User: The target is the Piso0_005636 protein from Pichia sorbitophila.

Target sequence: MSSYSTVKATNWRFVELGRVVLINNKDLGAIVEIIDQRRVLIDGPKIQRQAIALTKVVLTPIVLPNLPRGARTGTVTKKWAAADIDAKWAATAWSKKLASRQRRADLTDFERFQVLVLKKQRRYAVKKAIAKA

Starting minibinder: HRRVFEFFLARNERGEYYLYIYVREEDDESGDYDPLYVIKITREQAYDPRAIRRLVEYYVRLANQ

Predicted starting complex, target first:
């Protein structure tokens, strides 16, 4: 018996030099080198230069133009600012959805804490009532 | 367990196009594995979703033999 298989849909964005990628659902970096069939080297003004597996990044539609292979952090930072990448990212519906989801998740965590506190208070009141009876 | 196939399209600085195909178990959360296939493709194939789907389907079938 063969195992069941699915094919994950891709966006039509290439793995290439200058491609801006999202990691950890919040941090942006540009591909500065394709290390091998498994990993790319990414760098950006808000992340440390690092090698990362292709399966751990999400390709964005944004590409830094004319990024040389193996560009150093200074070059990446300069081109990032010149291309206004942060503004381009902030304007995308995708970044706005991520920010909205994070804000809602923070509220949910706070709401879950409040519910837990109220549940403990309610159980305590019931416990006192039973003991008095 | 279900197997999940994923693919990426890559373009290098020499203008060469590649299709990378990965396989993992559905519950595998390692996130760091080699591609099962690396296929050099033409520019026409890279921009043709039907051609890519046919290639992926062919290699998925091959991997499930």
């Amino acid at each position: 018996m063969s195992s069941y298989s699915t094919v994950k849909a891709t966006n039509w964005r290439f793995v290439e030099l200058g491609r801006v990628v999202l990691i950890n659902n919040k941090d942006l970096g540009a591909i500065v080198e394709i290390i091998d069939q498994r990993r790319v080297l990414i760098d950006g003004p808000k992340i440390q230069r690092q090698a990362i597996a292709l399966t751990k990044v999400v390709l964005t539609p944004i590409v830094l133009p004319n990024l040389p292979r193996g560009a150093r952090t200074g070059t990446v930072t300069k081109k990032w600012a010149a291309a206004d990448i942060d503004a381009k990212w902030a304007a995308t519906a995708w970044s706005k959805k991520l920010a909205s989801r994070q804000r809602r998740a923070d509220l949910t965590d706070f709401e879950r804490f409040q519910v837990l506190v109220l549940k403990k208070q309610r159980r305590y009141a019931v416990k006192k009532a039973i003991a008095k009876a | 367990h279900r197997r999940v196939f994923e693919f990426f399209l890559a373009r290098n600085e020499r203008g060469e196009y590649y299709l990378y195909i990965y396989v993992r178990e559905e519950d595998d959360e390692s996130g760091d594995y080699d591609p099962l296939y690396v296929i050099k493709i033409t520019r026409e194939q890279a921009y043709d979703p039907r051609a890519i789907r046919r290639l992926v389907e062919y290699y998925v079938r091959l991997a499930n033999q």

Expert: All structures and binding changes here are computed, not measured, and reflect how a prediction model rates each variant's interface.

User: What does A10V do? Binder Ala10, on strand 1, only grazes target Phe14 and Val15.

Expert: Predicted affinity is far higher, and this becomes the parent sequence. Val10 rests against target Val15, probably filling space that alanine's methyl leaves empty. Binder Phe5 also picks up target Val7.

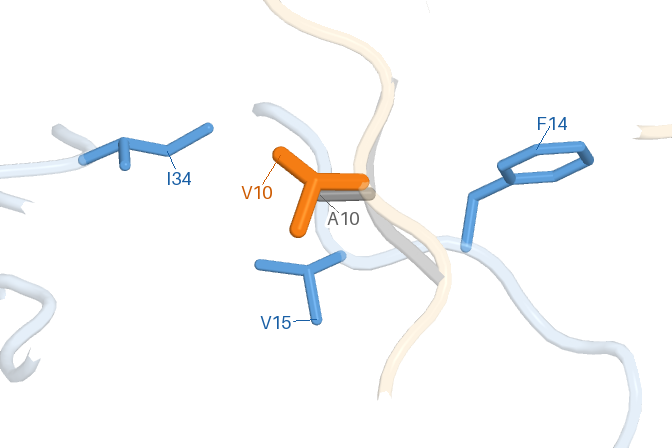
A10V beside target Phe14, Val15 and Ile34, with the old side chain gray, the new one orange and target residues blue. The close-ups each come from a single predicted structure, whose polar contacts are dashed; the text counts only contacts that most of the models share.

User: And F7S+L9M? Binder Phe7 contacts target Val7, Thr10 and Trp12, while Leu9 lies against target Trp12 and Phe14.

Expert: The pair ranks far worse and is dropped. No reliable pose emerges. Losing the aromatic ring plausibly removes important hydrophobic packing, though this round cannot separate the edits.

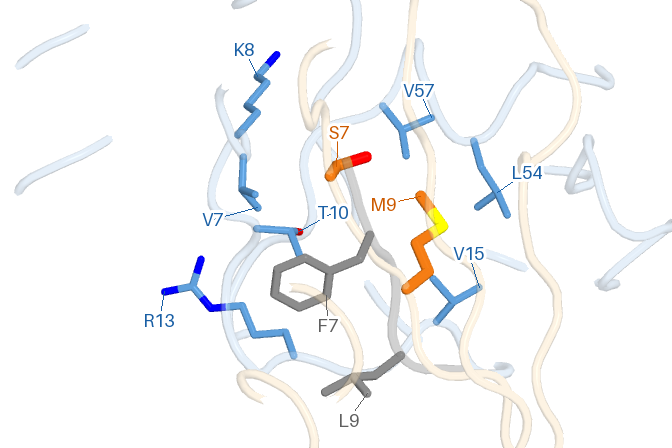
F7S+L9M overlaid on the parent's pose, near target Val7, Thr10 and Val15.

User: What about R11Y+Y33R? Binder Arg11 touches target Phe14 and forms a salt bridge with Glu16; the binder's loop residue Tyr33 meets target Thr55.

Expert: The ranking hardly moves, so the parent sequence stays. Tyr11 lies against target Phe14 and Glu16, keeping a backbone hydrogen bond to Val15. Arg33 merely brushes target Arg38, against which binder Asp34 now packs. New packing may offset the lost contacts.

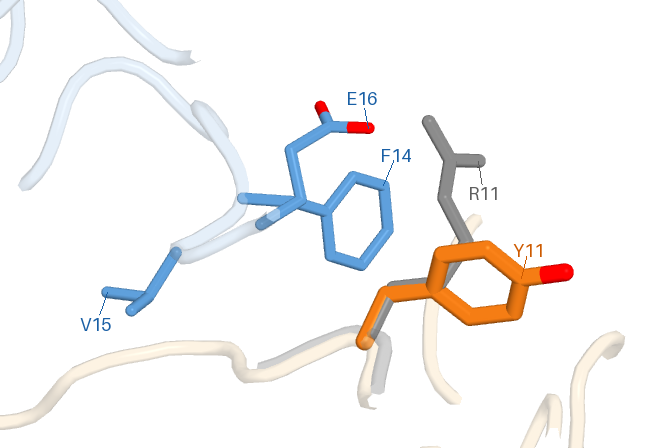
R11Y with target Phe14, Val15 and Glu16.

User: How does E13L+Y22D fare? Binder Glu13 pairs with target Arg69. Tyr22, on binder strand 2, hydrogen-bonds to target Gln37's backbone and touches Thr55.

Expert: It scores far below the parent sequence. Leu13 contacts target Leu17 and Arg69 without a salt bridge, and Asp22 scarcely reaches target Thr55. Either the missing charge pair or the lost tyrosine contacts could be responsible.

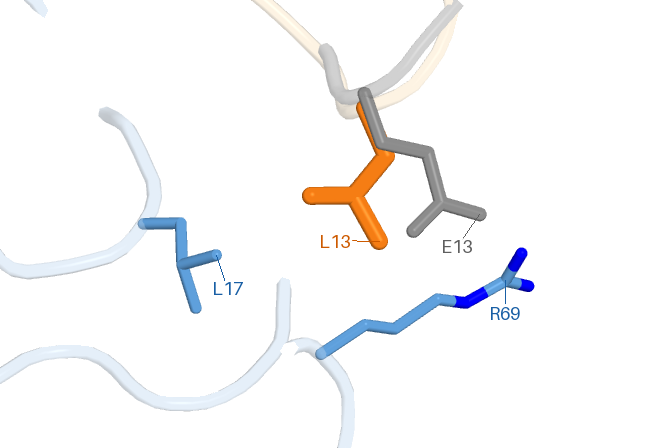
E13L near target Leu17 and Arg69, with the old binder overlaid on the new pose.

User: And L9Y+V56T? Binder Leu9 sits against target Trp12 and Phe14, and Val56, in helix 2, against target Val7.

Expert: The modelled interaction gets weaker, and neither edit is kept. Tyr9 preserves leucine's contacts, but Thr56 has no stable partner, and binder Arg3 and Phe5 lose their backbone bonds to target Thr6. That loosening of strand 1 may explain the drop.

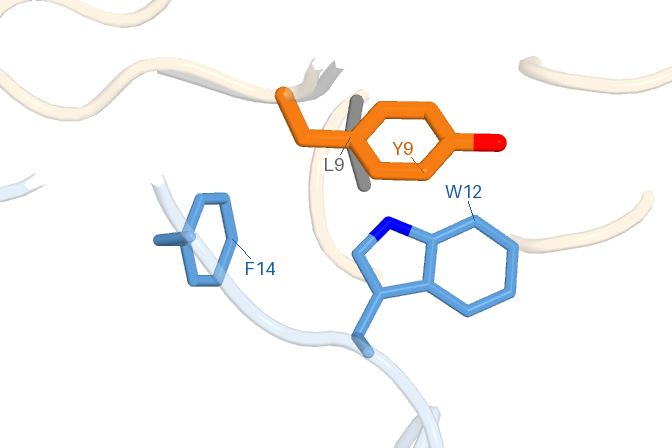
L9Y by target Trp12 and Phe14, with the old binder superposed on the new pose.

User: What happens with F5H+L9M? Alongside Leu9's aromatic contacts, binder Phe5 touches target Ser5 and Val7 and makes backbone bonds to Thr6 and Lys8.

Expert: This ranks worse than the parent sequence. Met9 retains leucine's contacts, whereas His5 only skims target Tyr4 and Thr6. The pose shifts, and binder Glu6 loses target Lys8. The pattern points toward position 5 without isolating it.

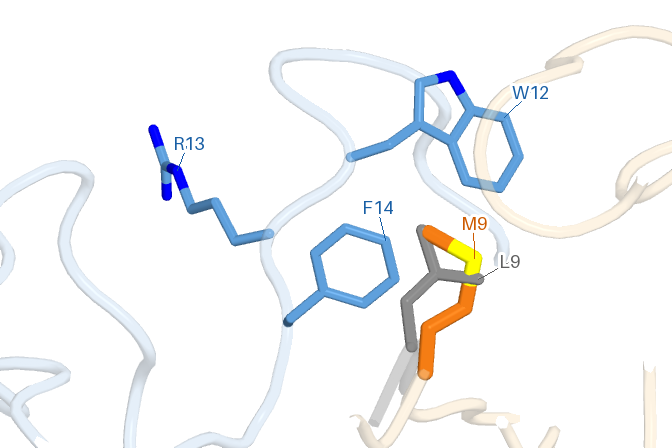
L9M with target Trp12, Arg13 and Phe14.

User: What of F8Q alone? Binder Phe8 nestles among target Val15, Leu54, Thr55 and Leu59.

Expert: The edit is computed to be unfavorable and is discarded. Gln8 keeps target Val15 and hydrogen-bonds to Leu54's backbone, but the binder shifts and loses its bonds to target Thr6. A polar amide apparently cannot replace a ring in this largely hydrophobic patch.

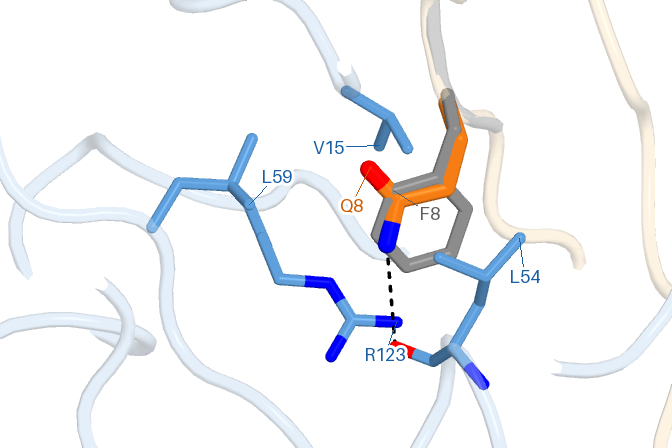
F8Q among target Val15, Leu54 and Leu59, with the old binder placed on the new pose.

User: And Y20W+V38A? Binder Tyr20, on strand 2, contacts target Gln37 and Leu54; Val38, on binder strand 3, also meets Gln37.

Expert: Predicted affinity is higher, so both edits enter the parent sequence. Trp20 keeps tyrosine's partners and adds target Ile34 and Asp36, while Ala38 hardly reaches Gln37. Binder Asp32 switches its salt bridge from target Arg38 to Lys56. The broader indole probably helps by covering more surface.

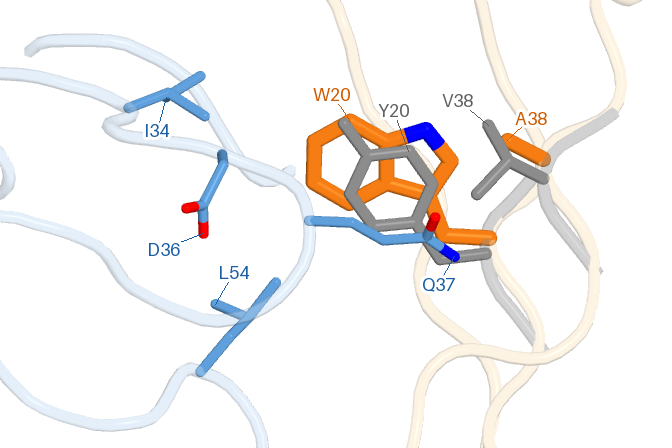
Y20W+V38A with target Ile34, Asp36, Gln37 and Leu54.

User: How about R3T+F5S? Binder Arg3 makes backbone bonds to target Tyr4 and Thr6, and Phe5 to target Thr6 and Lys8.

Expert: The variant scores below the parent sequence. Thr3 has no lasting contact, Ser5 only grazes target Tyr4, and the pose moves. The old side chains may help hold the backbone in position for pairing.

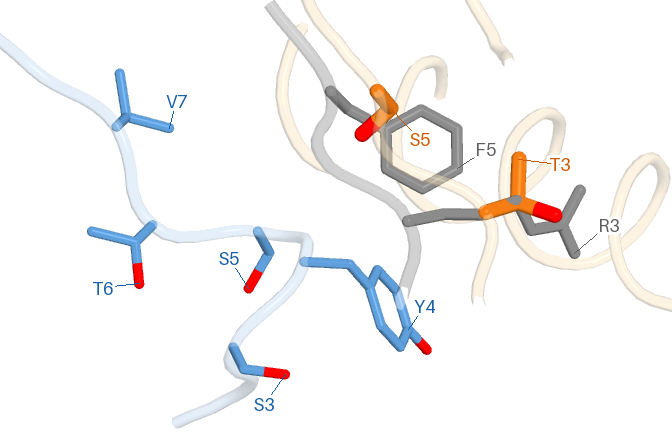
R3T+F5S beside target Ser3 through Val7.

User: What does E6M+Y33F do? Binder Glu6 forms a salt bridge with target Lys8, and Tyr33 leans on target Thr55.

Expert: Predicted affinity is essentially unchanged, and the parent sequence stands. Met6 and Phe33 both contact target Thr55, suggesting that the tyrosine hydroxyl is dispensable and that packing can substitute for this salt bridge.

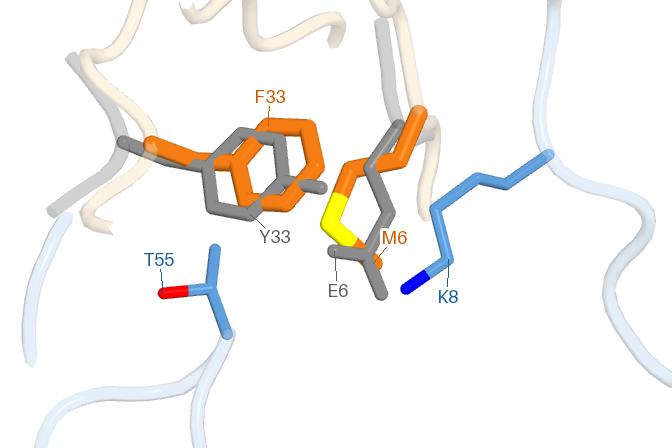
E6M+Y33F with target Lys8 and Thr55.

User: And E6L+V56Y, replacing that same Glu6 and binder Val56, which touches target Val7?

Expert: The modelled interaction gets stronger, making this the parent sequence. Leu6 settles against target Thr55, Tyr56 has no consistent target contact, and binder Phe7 loses target Val7. The contacts do not explain the gain, since Met6 also reaches Thr55.

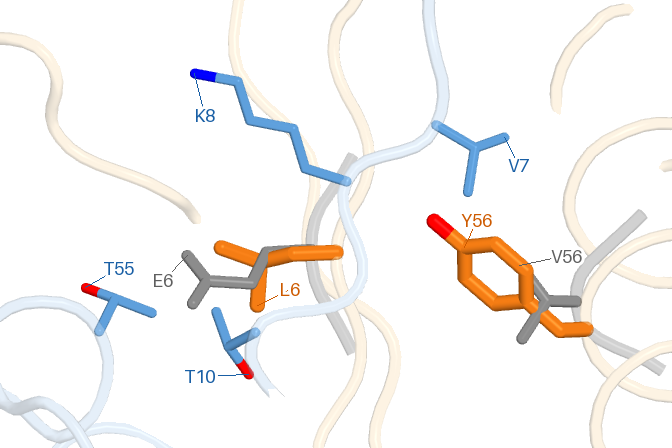
E6L+V56Y near target Val7, Lys8 and Thr55.

User: What about R11K+R24L? Binder Arg11 engages target Phe14, Val15 and Glu16; Arg24, on binder strand 2, has no regular target partner.

Expert: It ranks about level and is not carried forward. Lys11 keeps target Phe14 and Val15 but loses Glu16, while Leu24 stays unengaged. Binder Phe7 gains target Val7 and Asn11, so the Glu16 salt bridge seems either minor or compensated.

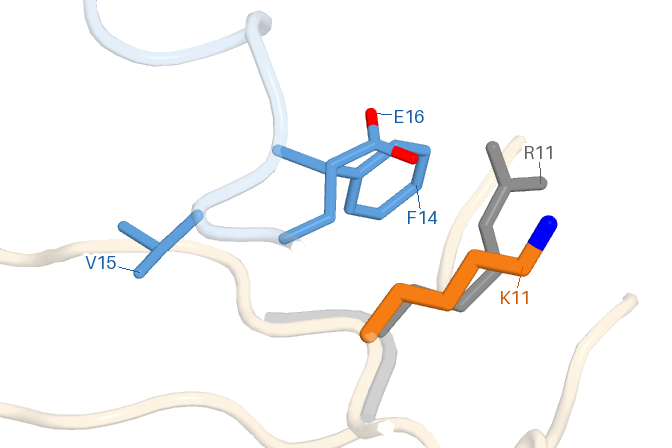
R11K beside target Phe14, Val15 and Glu16.

User: How does V10L+Y33Q compare? Binder Val10 rests on target Val15, and Tyr33 on target Thr55.

Expert: Predicted affinity is much lower, so the parent sequence remains. Leu10 reaches target Val15 and Ile34, but the pose shifts, Gln33 only brushes target Gln37 and Arg38, and binder Asp32 loses target Lys56. Because an earlier round tolerates losing the ring at 33, crowding by leucine is the likelier cause.

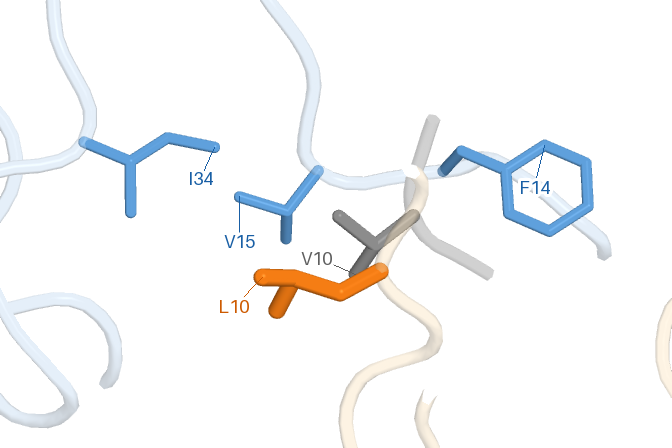
V10L with target Phe14, Val15 and Ile34.

User: And R3K+W20Y? Binder Arg3 now lacks a stable target contact, while Trp20 spans target Ile34, Asp36, Gln37 and Leu54.

Expert: This ranks far worse and is set aside. Lys3 is likewise unengaged, and Tyr20 holds only target Gln37 and Leu54. That supports the inference that tryptophan's extra reach matters.

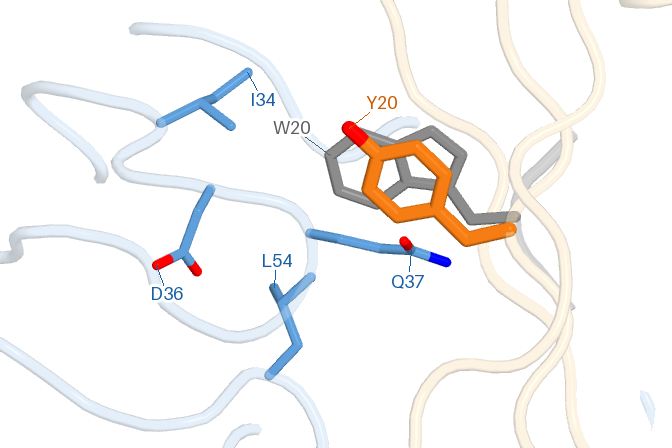
W20Y with target Ile34, Asp36, Gln37 and Leu54.

User: What does R2T do? Binder Arg2 sits in a loop without a lasting target contact.

Expert: It scores about the same as the parent sequence, which is retained. Thr2 meets target Tyr4, but this peripheral contact appears to add little.

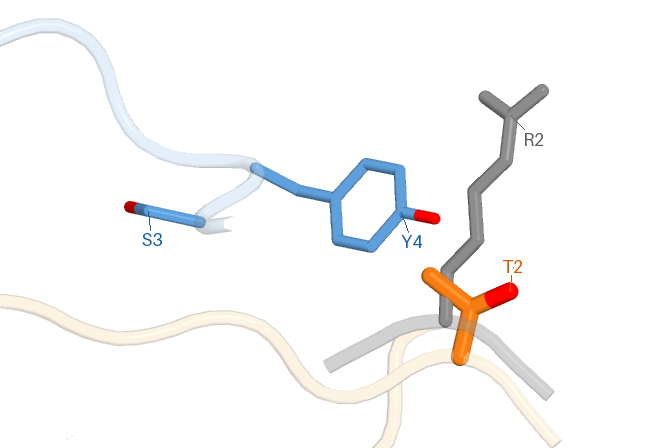
R2T next to target Ser3 and Tyr4.

User: And L6R+Y17E? Binder Leu6 touches target Thr55, and Tyr17, on strand 2, touches target Phe14.

Expert: The modelled interaction holds steady, and the parent sequence is unchanged. Arg6 hydrogen-bonds to target Thr55's backbone, while Glu17 scarcely meets target Phe14. The new bond may balance the reduced packing.

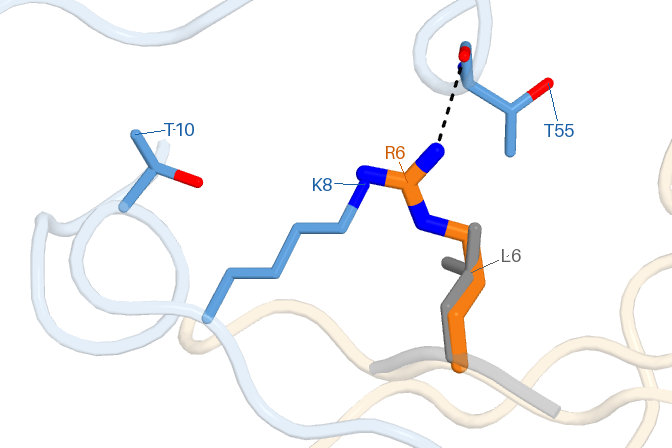
L6R near target Lys8, Thr10 and Thr55.

User: Which design ranks best overall?

Expert: The one carrying E6L+A10V+Y20W+V38A+V56Y, which scores far above the start and has a confidently predicted interface.

Its sequence: HRRVFLFFLVRNERGEYYLWIYVREEDDESGDYDPLYAIKITREQAYDPRAIRRLYEYYVRLANQ

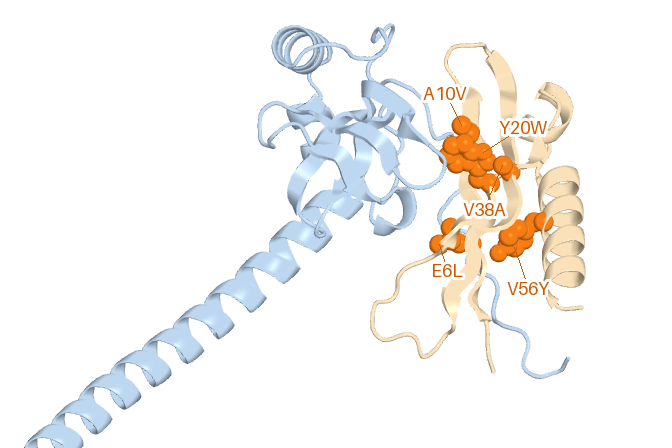
The whole complex, with the target pale blue, the binder pale orange and side chains that differ from the start as orange spheres.

User: What does this target want from a binder?

Expert: The predictions favor a hydrophobic strand 1: Phe7 and Leu9 against target Trp12, Phe8 among target Val15, Leu54 and Leu59, and backbone bonds from positions 9 and 11 to target Val15. At binder position 10, valine outranks alanine, while leucine may be too large.

On strand 2, they favor a broad aromatic, Trp20, reaching target Ile34 and Asp36. They also support keeping binder Tyr22's hydrogen bond to target Gln37 and an acidic residue at 13 facing target Arg69, although those two are only changed together. Binder positions 2, 6 and 11 accept varied chemistry.

The changes to avoid, judging partly from paired edits, are polar replacements for the binder's phenylalanines at 5, 7 and 8, and smaller side chains at 20 and 22.